The target is a gamma-butyrobetaine hydroxylase-like N-terminal domain-containing protein from Thermoflexus. The site is a patchwork of loops, strands and helices, where tyrosines and other nonpolar groups sit among arginines and exposed backbone.

Target sequence: MPARVRMDPETRTVIVEWPDGFRRTFSWSRLRAACPCALCRAEAQHAREDPLFLRPQPDDTLVDFAYVGNYAVRFFWGDGHSSGLYTWRYLRDLDSE

The starting design is a 74-residue helical minibinder: SNYDYGLFDPDNEDDIRDLAQFFVENDLAGAFEAEAESLRETSGVEEEHLEDFREFMRKAREMAEEMLRRRRLQ

A model of the two together, with the target as the first chain:
């Protein structure tokens, strides 16, 4: 079942609510850092393997979102990045810490 | 509990089209395999559903390629 997504620019958060009533609140920064697109995942893996690997700070301004089928949500970031598909399972399992 | 009930149904043309459109909009046709792997991993697709997932992704790729062909001919 798809979740419902709401963005809150005042707190710079996204609220995700599943049909079973479960709710998670993510900061924009957390969502940008956890982008699951292939490039972002490859960069995150590289950073874990090489402590000297430096990544540019990504733009974590959230401009918009859109649902993709019944399985994911897509976020549009201020630097034009929008290639991550956040599945509902991914968001449910994402550790905000 | 996994959330793959009804996900990536290779007969759900609307859900396939949404993914195809996503690939076209992000210029990801050349990176399809890497993005499909990301989607498989983050969705937690169980082994018993891998064939349906692969067929879904194959159909989405075909549709994305057709959308790109139509754009080039216009």
């Amino acid at each position: 079942m798809p979740a419902r997504v709401r963005m809150d620019p005042e707190t710079r958060t996204v609220i995700v609510e599943w049909p079973d009533g479960f709710r998670r609140t993510f900061s924009w920064s957390r969502l940008r850092a956890a982008c699951p697109c292939a490039l972002c995942r490859a960069e995150a893996q590289h950073a874990r393997e090489d402590p000297l690997f430096l990544r540019p700070q990504p733009d974590d301004t959230l401009v918009d979102f859109a649902y993709v089928g019944n399985y994911a949500v897509r976020f549009f970031w201020g630097d034009g990045h929008s290639s991550g598909l956040y599945t509902w399972r991914y968001l449910r399992d994402l550790d905000s810490e | 509990s996994n959330y793959d009930y009804g996900l990536f149904d290779p007969d759900n043309e609307d859900d396939i089209r949404d993914l195809a459109q996503f690939f076209v909009e992000n210029d990801l046709a050349g990176a399809f395999e890497a993005e499909a792997e990301s989607l498989r991993e983050t969705s937690g697709v169980e082994e018993e559903h891998l064939e349906d997932f692969r067929e879904f992704m194959r159909k989405a790729r075909e549709m994305a390629e057709e959308m790109l062909r139509r754009r080039r001919l216009q």

Each trial compares a variant with the best design so far, called the reference. All structures and outcomes here are computed predictions, and none has been measured in the lab.

Trial 1 makes the change S38->I in binder helix 2, where serine hydrogen-bonds to target R41 and the backbone of target P36. The variant is predicted to bind far more tightly than the start. Isoleucine gives up those bonds and lies against target P36, A38 and R41. Proline, alanine and the carbon stem of arginine offer a largely nonpolar surface, which probably rewards being covered by a branched hydrocarbon. This variant becomes the reference.

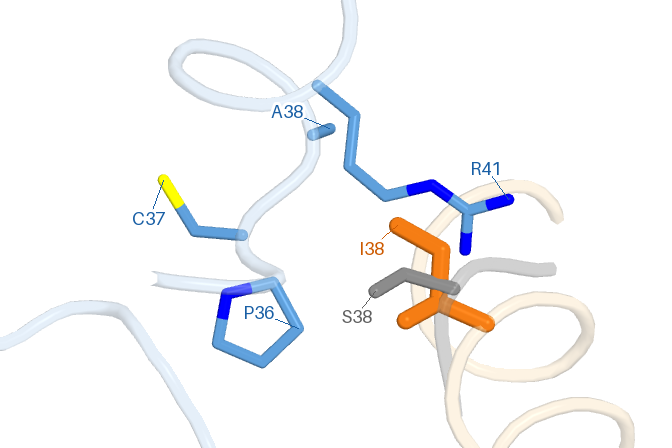
S38->I beside target P36, C37, A38 and R41, with the old side chain in gray, the new one in orange and target residues in blue. Here and below, any dashes link polar atoms that lie close in one sampled model; some don't hold up in repeat predictions, and the text doesn't count them.

Trial 2 tries R61->K in helix 3, at a position with no lasting target contact. Computationally, it binds comparably to the reference. Lysine keeps the positive charge and also stays off the interface, so the target presumably sees little difference. The binder keeps R61.

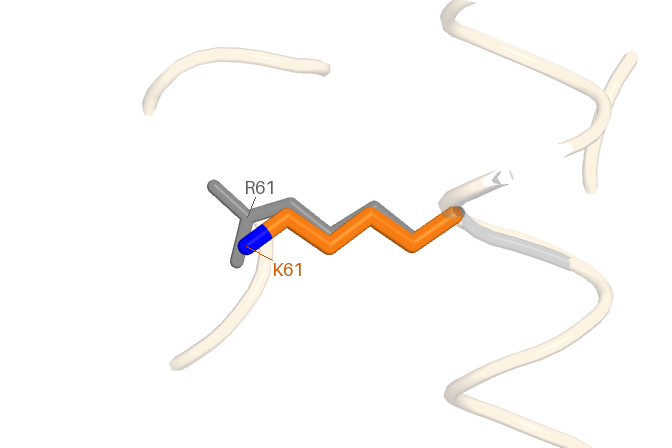
R61->K, with no target residue near enough to draw.

Trial 3 introduces A64->M, also in helix 3, where alanine makes no steady contact with the target. According to the structural model, the change increases binding. Methionine does not engage the target either, but elsewhere binder L19 settles against target Y71, and binder N26 gains hydrogen bonds to target S82 and the S83 backbone. The larger side chain might adjust how the binder's helices fit together, though the contacts do not establish this. M64 joins the reference.

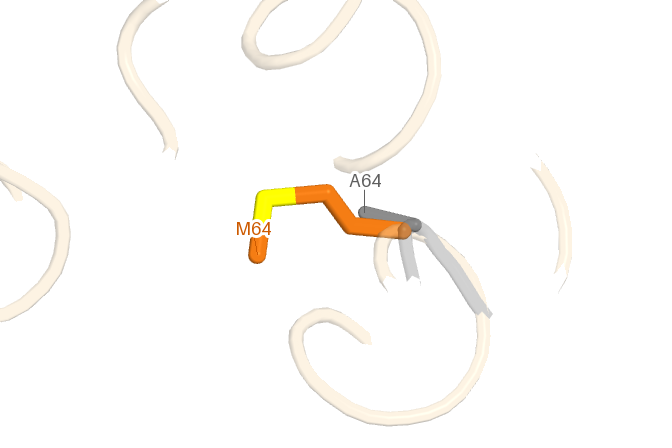
A64->M, with no target residue within drawing range.

Trial 4 tests D15->S in helix 1. The aspartate touches target G69, N70 and Y71, and its backbone hydrogen-bonds to that tyrosine. Predicted target engagement is comparable to the reference. Serine retains only the backbone bond, suggesting that the aspartate's other contacts add little on balance. D15 stays in the binder.

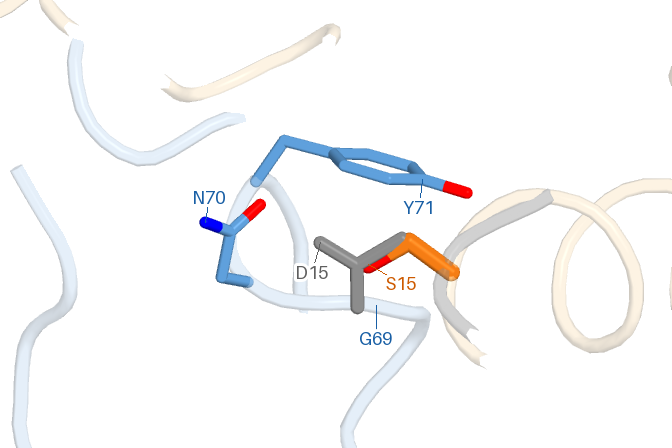
D15->S near target G69, N70 and Y71.

Trial 5 pairs T42->A with S43->A in helix 2. The threonine rests on target Y90 and uses its backbone to hydrogen-bond to target T87 and the Y90 backbone, while the serine only grazes target T87 and R89. This variant is predicted to bind more loosely and is set aside.

Binder A42 keeps the threonine's contacts, and binder A43 sits against target T87. Elsewhere some contacts form, but binder G6, N26 and E35 lose hydrogen bonds to the target. Alanine may cover target Y90 less fully than threonine does, although the pair cannot tell us which change is responsible.

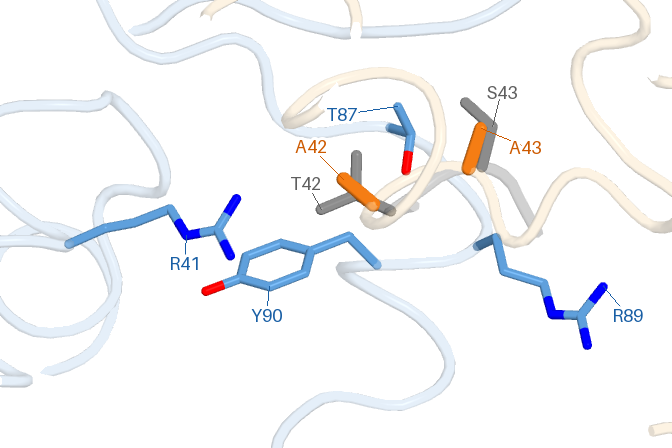
T42->A and S43->A with target R41, T87, R89 and Y90.

Trial 6 combines L19->N and N26->Q in helix 1. The leucine lies against target Y71 and bonds to it through its backbone, and the asparagine hydrogen-bonds to target S82 and the S83 backbone. Computed binding compares unfavorably with the reference, so neither change is kept.

Binder N19 still touches and hydrogen-bonds to target Y71, but binder D15 loses its hold on that ring. Binder Q26 contacts target R74, S82 and S83 without the bond to the S83 backbone. The cost could come from a polar amide beside the tyrosine, from the extra length of glutamine, or from both.

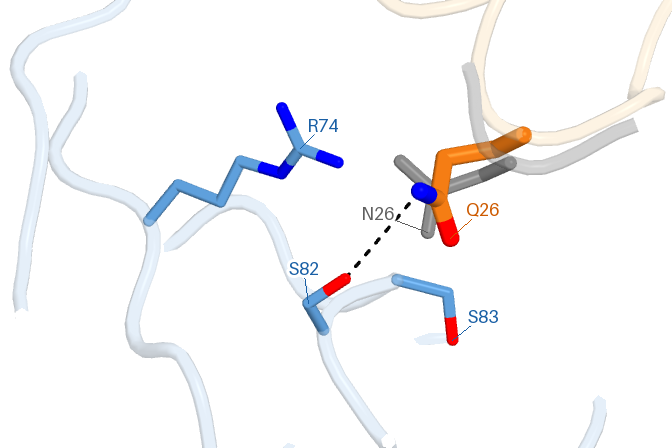
N26->Q beside target R74, S82 and S83.

Trial 7 places G6->N in the binder's opening loop, where the glycine backbone hydrogen-bonds to target N70. In the model, binding is essentially unaffected. The asparagine finds no steady partner and binder L7 leaves target N70, while binder D15 gains a hydrogen bond to it, perhaps compensating. The reference is unchanged.

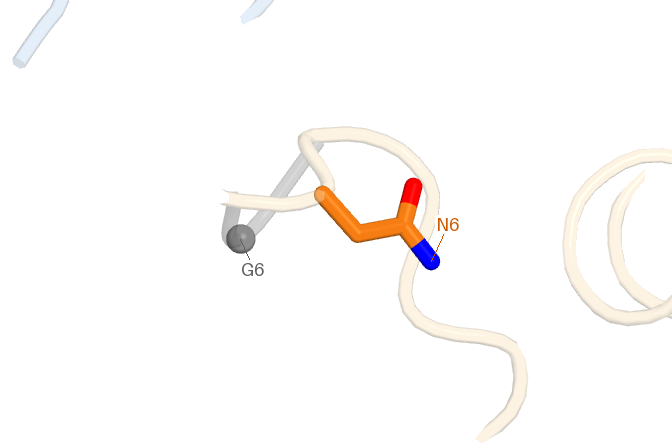
G6->N, with the old binder laid onto the new pose and no target residue close enough to draw.

Trial 8 makes the change E35->Y in helix 2, where glutamate touches target A38 and hydrogen-bonds to its backbone. Expected engagement is about level with the reference. Tyrosine spreads across target C37, A38 and L85 and bonds to the S83 backbone. Among the shifts elsewhere, binder L19 stops packing against target Y71 and binder N26 loses a bond to target S82, so gains and losses may cancel. The binder keeps E35.

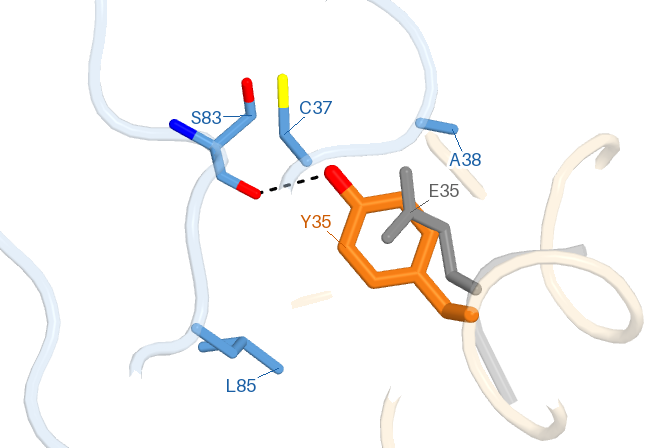
E35->Y among target C37, A38, S83 and L85.

Trial 9 tries E47->D in helix 3, where glutamate has no regular target partner. The variant is predicted to bind much like the reference. Aspartate preserves the charge and likewise stays clear of the target. The opening loop trades contacts with target N70 and Y71 for others with W18 and W88, apparently at no net cost. The change is not adopted.

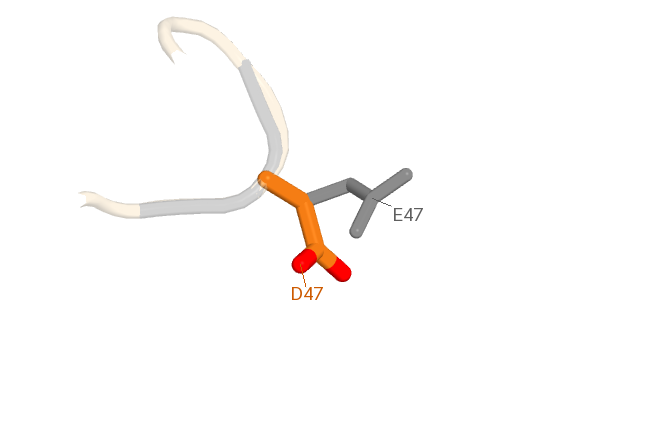
E47->D, with no target residue near enough to show.

Trial 10 joins N26->S in helix 1 with F56->L in helix 3. The asparagine bonds to target S82 and S83, and the phenylalanine leans on target Y71. Computationally, the pair binds comparably to the reference. Serine hydrogen-bonds to target R74 and still touches S83, while leucine maintains the contact with target Y71. The smaller residues seem to be adequate substitutes when used together, but neither is carried forward.

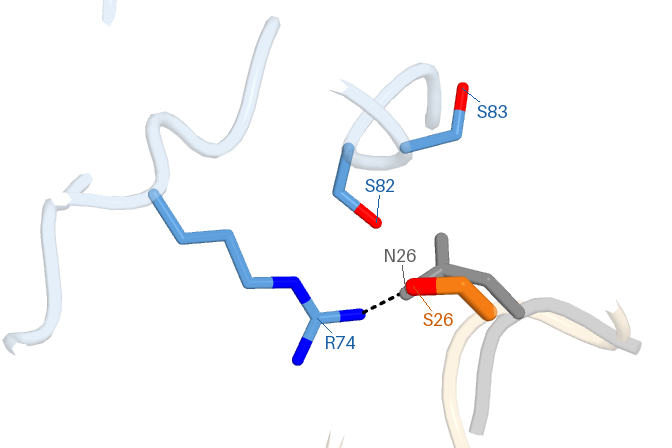
N26->S with target R74, S82 and S83.

Trial 11 introduces N2->Y in the opening loop, where asparagine touches target R92. The structural model shows no clear change in binding. Tyrosine lies against target P19 and D20 instead, plausibly swapping one peripheral contact for another of similar worth. The reference stands.

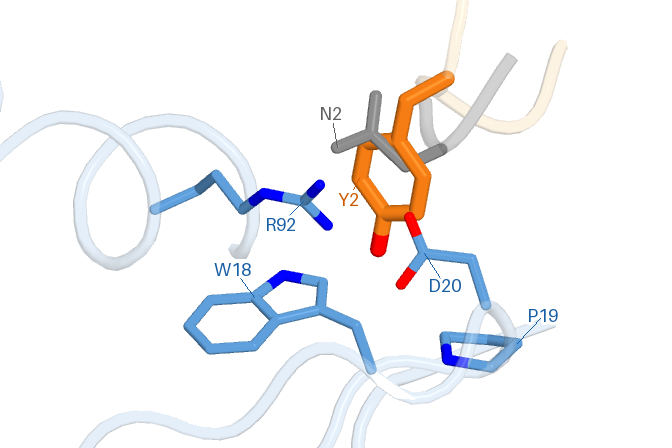
N2->Y near target W18, P19, D20 and R92.

Trial 12 tests D4->E in the same loop, where aspartate hydrogen-bonds to the backbone of target M1. Predicted engagement is similar to the reference. Glutamate merely brushes that residue, and the lost bond may matter little because chain ends tend to be mobile. The binder keeps D4.

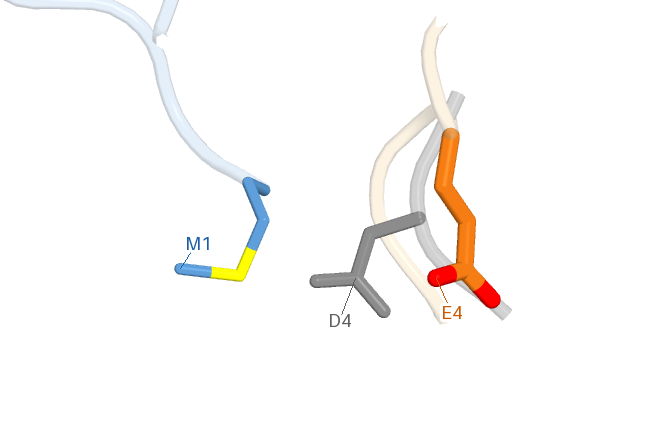
D4->E beside target M1.

Trial 13 pairs L7->I in the opening loop with S43->A in helix 2. The leucine contacts target N70 and Y71, while the serine skims target T87 and R89. This variant is predicted to bind more tightly, and both changes enter the reference.

Isoleucine makes no lasting target contact, while alanine nestles against target T87. Binder G6 loses its bond to target N70, and binder D15 gains one to that residue's backbone. Alanine favors helices and may fit this spot well, or the loop may sit better with isoleucine. Neither can take the credit alone, especially as S43->A is also part of the pair that fares worse in trial 5.

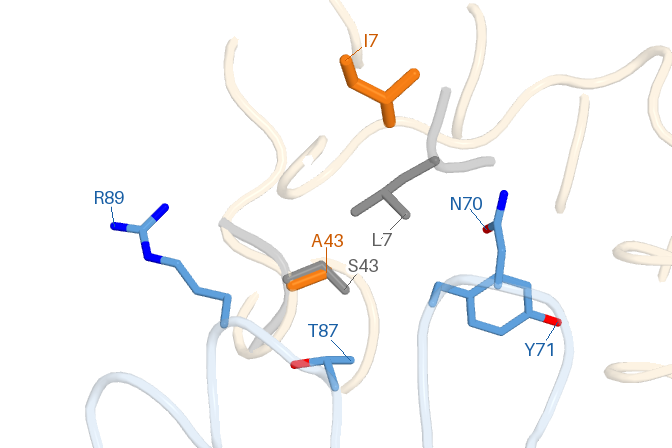
L7->I and S43->A with target N70, Y71, T87 and R89.

Trial 14 makes the change E25->D in helix 1, where glutamate forms a salt bridge with target R74. Computed binding is on a par with the reference. The shorter aspartate still reaches the arginine, so either acid appears to serve. E25 stays in the binder.

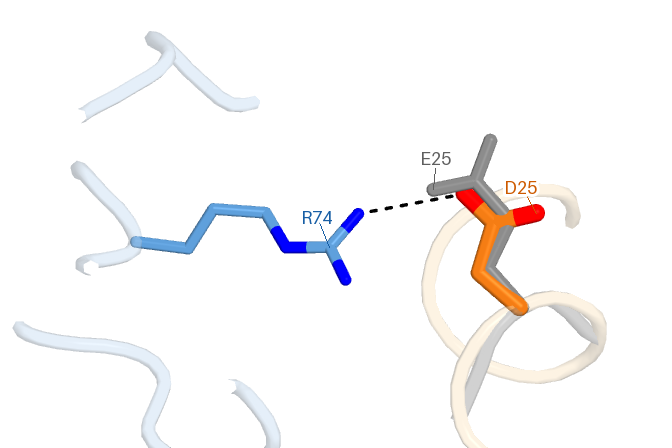
E25->D beside target R74.

Trial 15 tries I38->A in helix 2, where isoleucine covers target P36, A38 and R41. According to the model, the change decreases binding. The new alanine reaches only target R41, and binder L19 loses its backbone bond to target Y71. A methyl group is probably too small to cover the nonpolar patch, and the reference keeps its isoleucine.

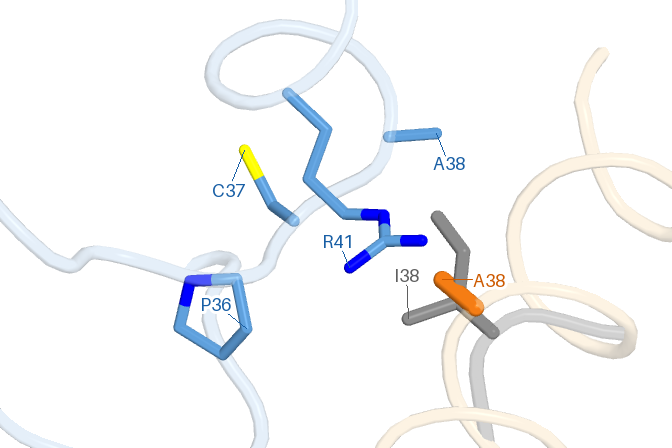
Binder I38->A beside target P36, C37, A38 and R41.

Trial 16 introduces L39->F in helix 2, where leucine only just reaches target L85 and T87. Modelled engagement is comparable to the reference. Phenylalanine presses against both residues and target Y71 as well, and the contacts do not explain why this brings no gain. The binder keeps L39.

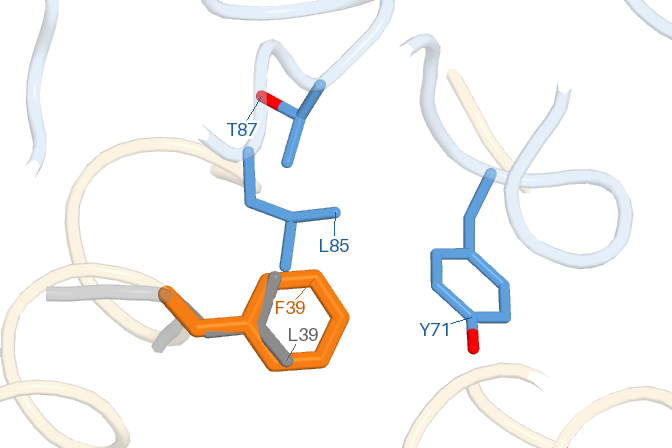
L39->F among target Y71, L85 and T87.

Trial 17 tests I38->S, replacing the helix 2 isoleucine that lies on target P36, A38 and R41. The variant is predicted to bind far more loosely and is not kept. Serine restores the hydrogen bonds to target R41 and the P36 backbone but gives up the packing against target P36 and A38, mirroring trial 1. The drop is larger than with alanine, perhaps because serine is both small and polar: its hydroxyl must shed water to make bonds that do not repay the cost.

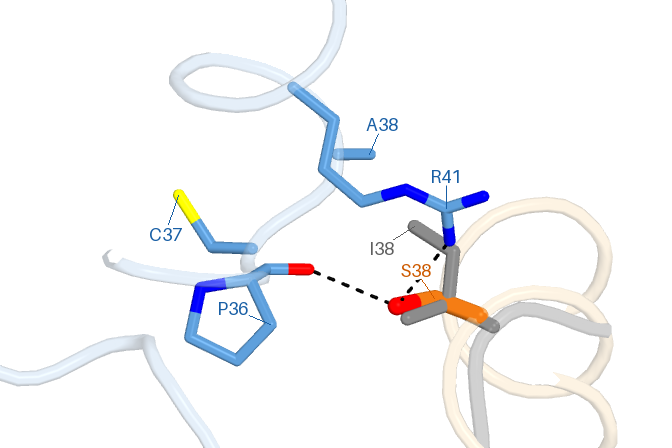
Binder I38->S beside target P36, C37, A38 and R41.

The best design overall is the variant from trial 13, which carries L7->I, S38->I, S43->A and A64->M. It is predicted to bind far better than the start, and its interface is modelled with confidence.

Final sequence: SNYDYGIFDPDNEDDIRDLAQFFVENDLAGAFEAEAEILRETAGVEEEHLEDFREFMRKAREMMEEMLRRRRLQ

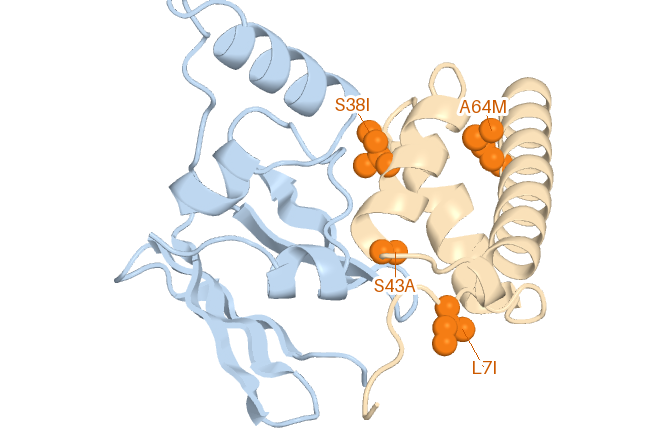
The final complex, with the target in pale blue, the binder in pale orange and side chains that differ from the start as orange spheres.

What the predictions favor most clearly is a sizeable nonpolar side chain at binder position 38, covering target P36, A38 and R41. Isoleucine is the best of those tried, and alanine and especially serine are ones to avoid. Further along helix 2, the favored design pairs binder E41 with target R41, sets T42 against target Y90 and places A43 on target T87.

On helix 1, binder F22 spans target V68, R74 and S83 to L85, though no trial varies it. Either acid at binder position 25 meets target R74, and a compact polar residue at 26 suits the loop at target S82 and S83. Target Y71 is surrounded by nonpolar binder residues F8, L19 and F56, and receives backbone hydrogen bonds from binder positions 15 and 19.

The predictions also favor methionine at binder position 64, off the interface, and I7 together with A43. They disfavor the pairings of T42->A with S43->A and L19->N with N26->Q, and they show no benefit from aromatic rings at binder positions 35 or 39, even though those rings touch more of the target.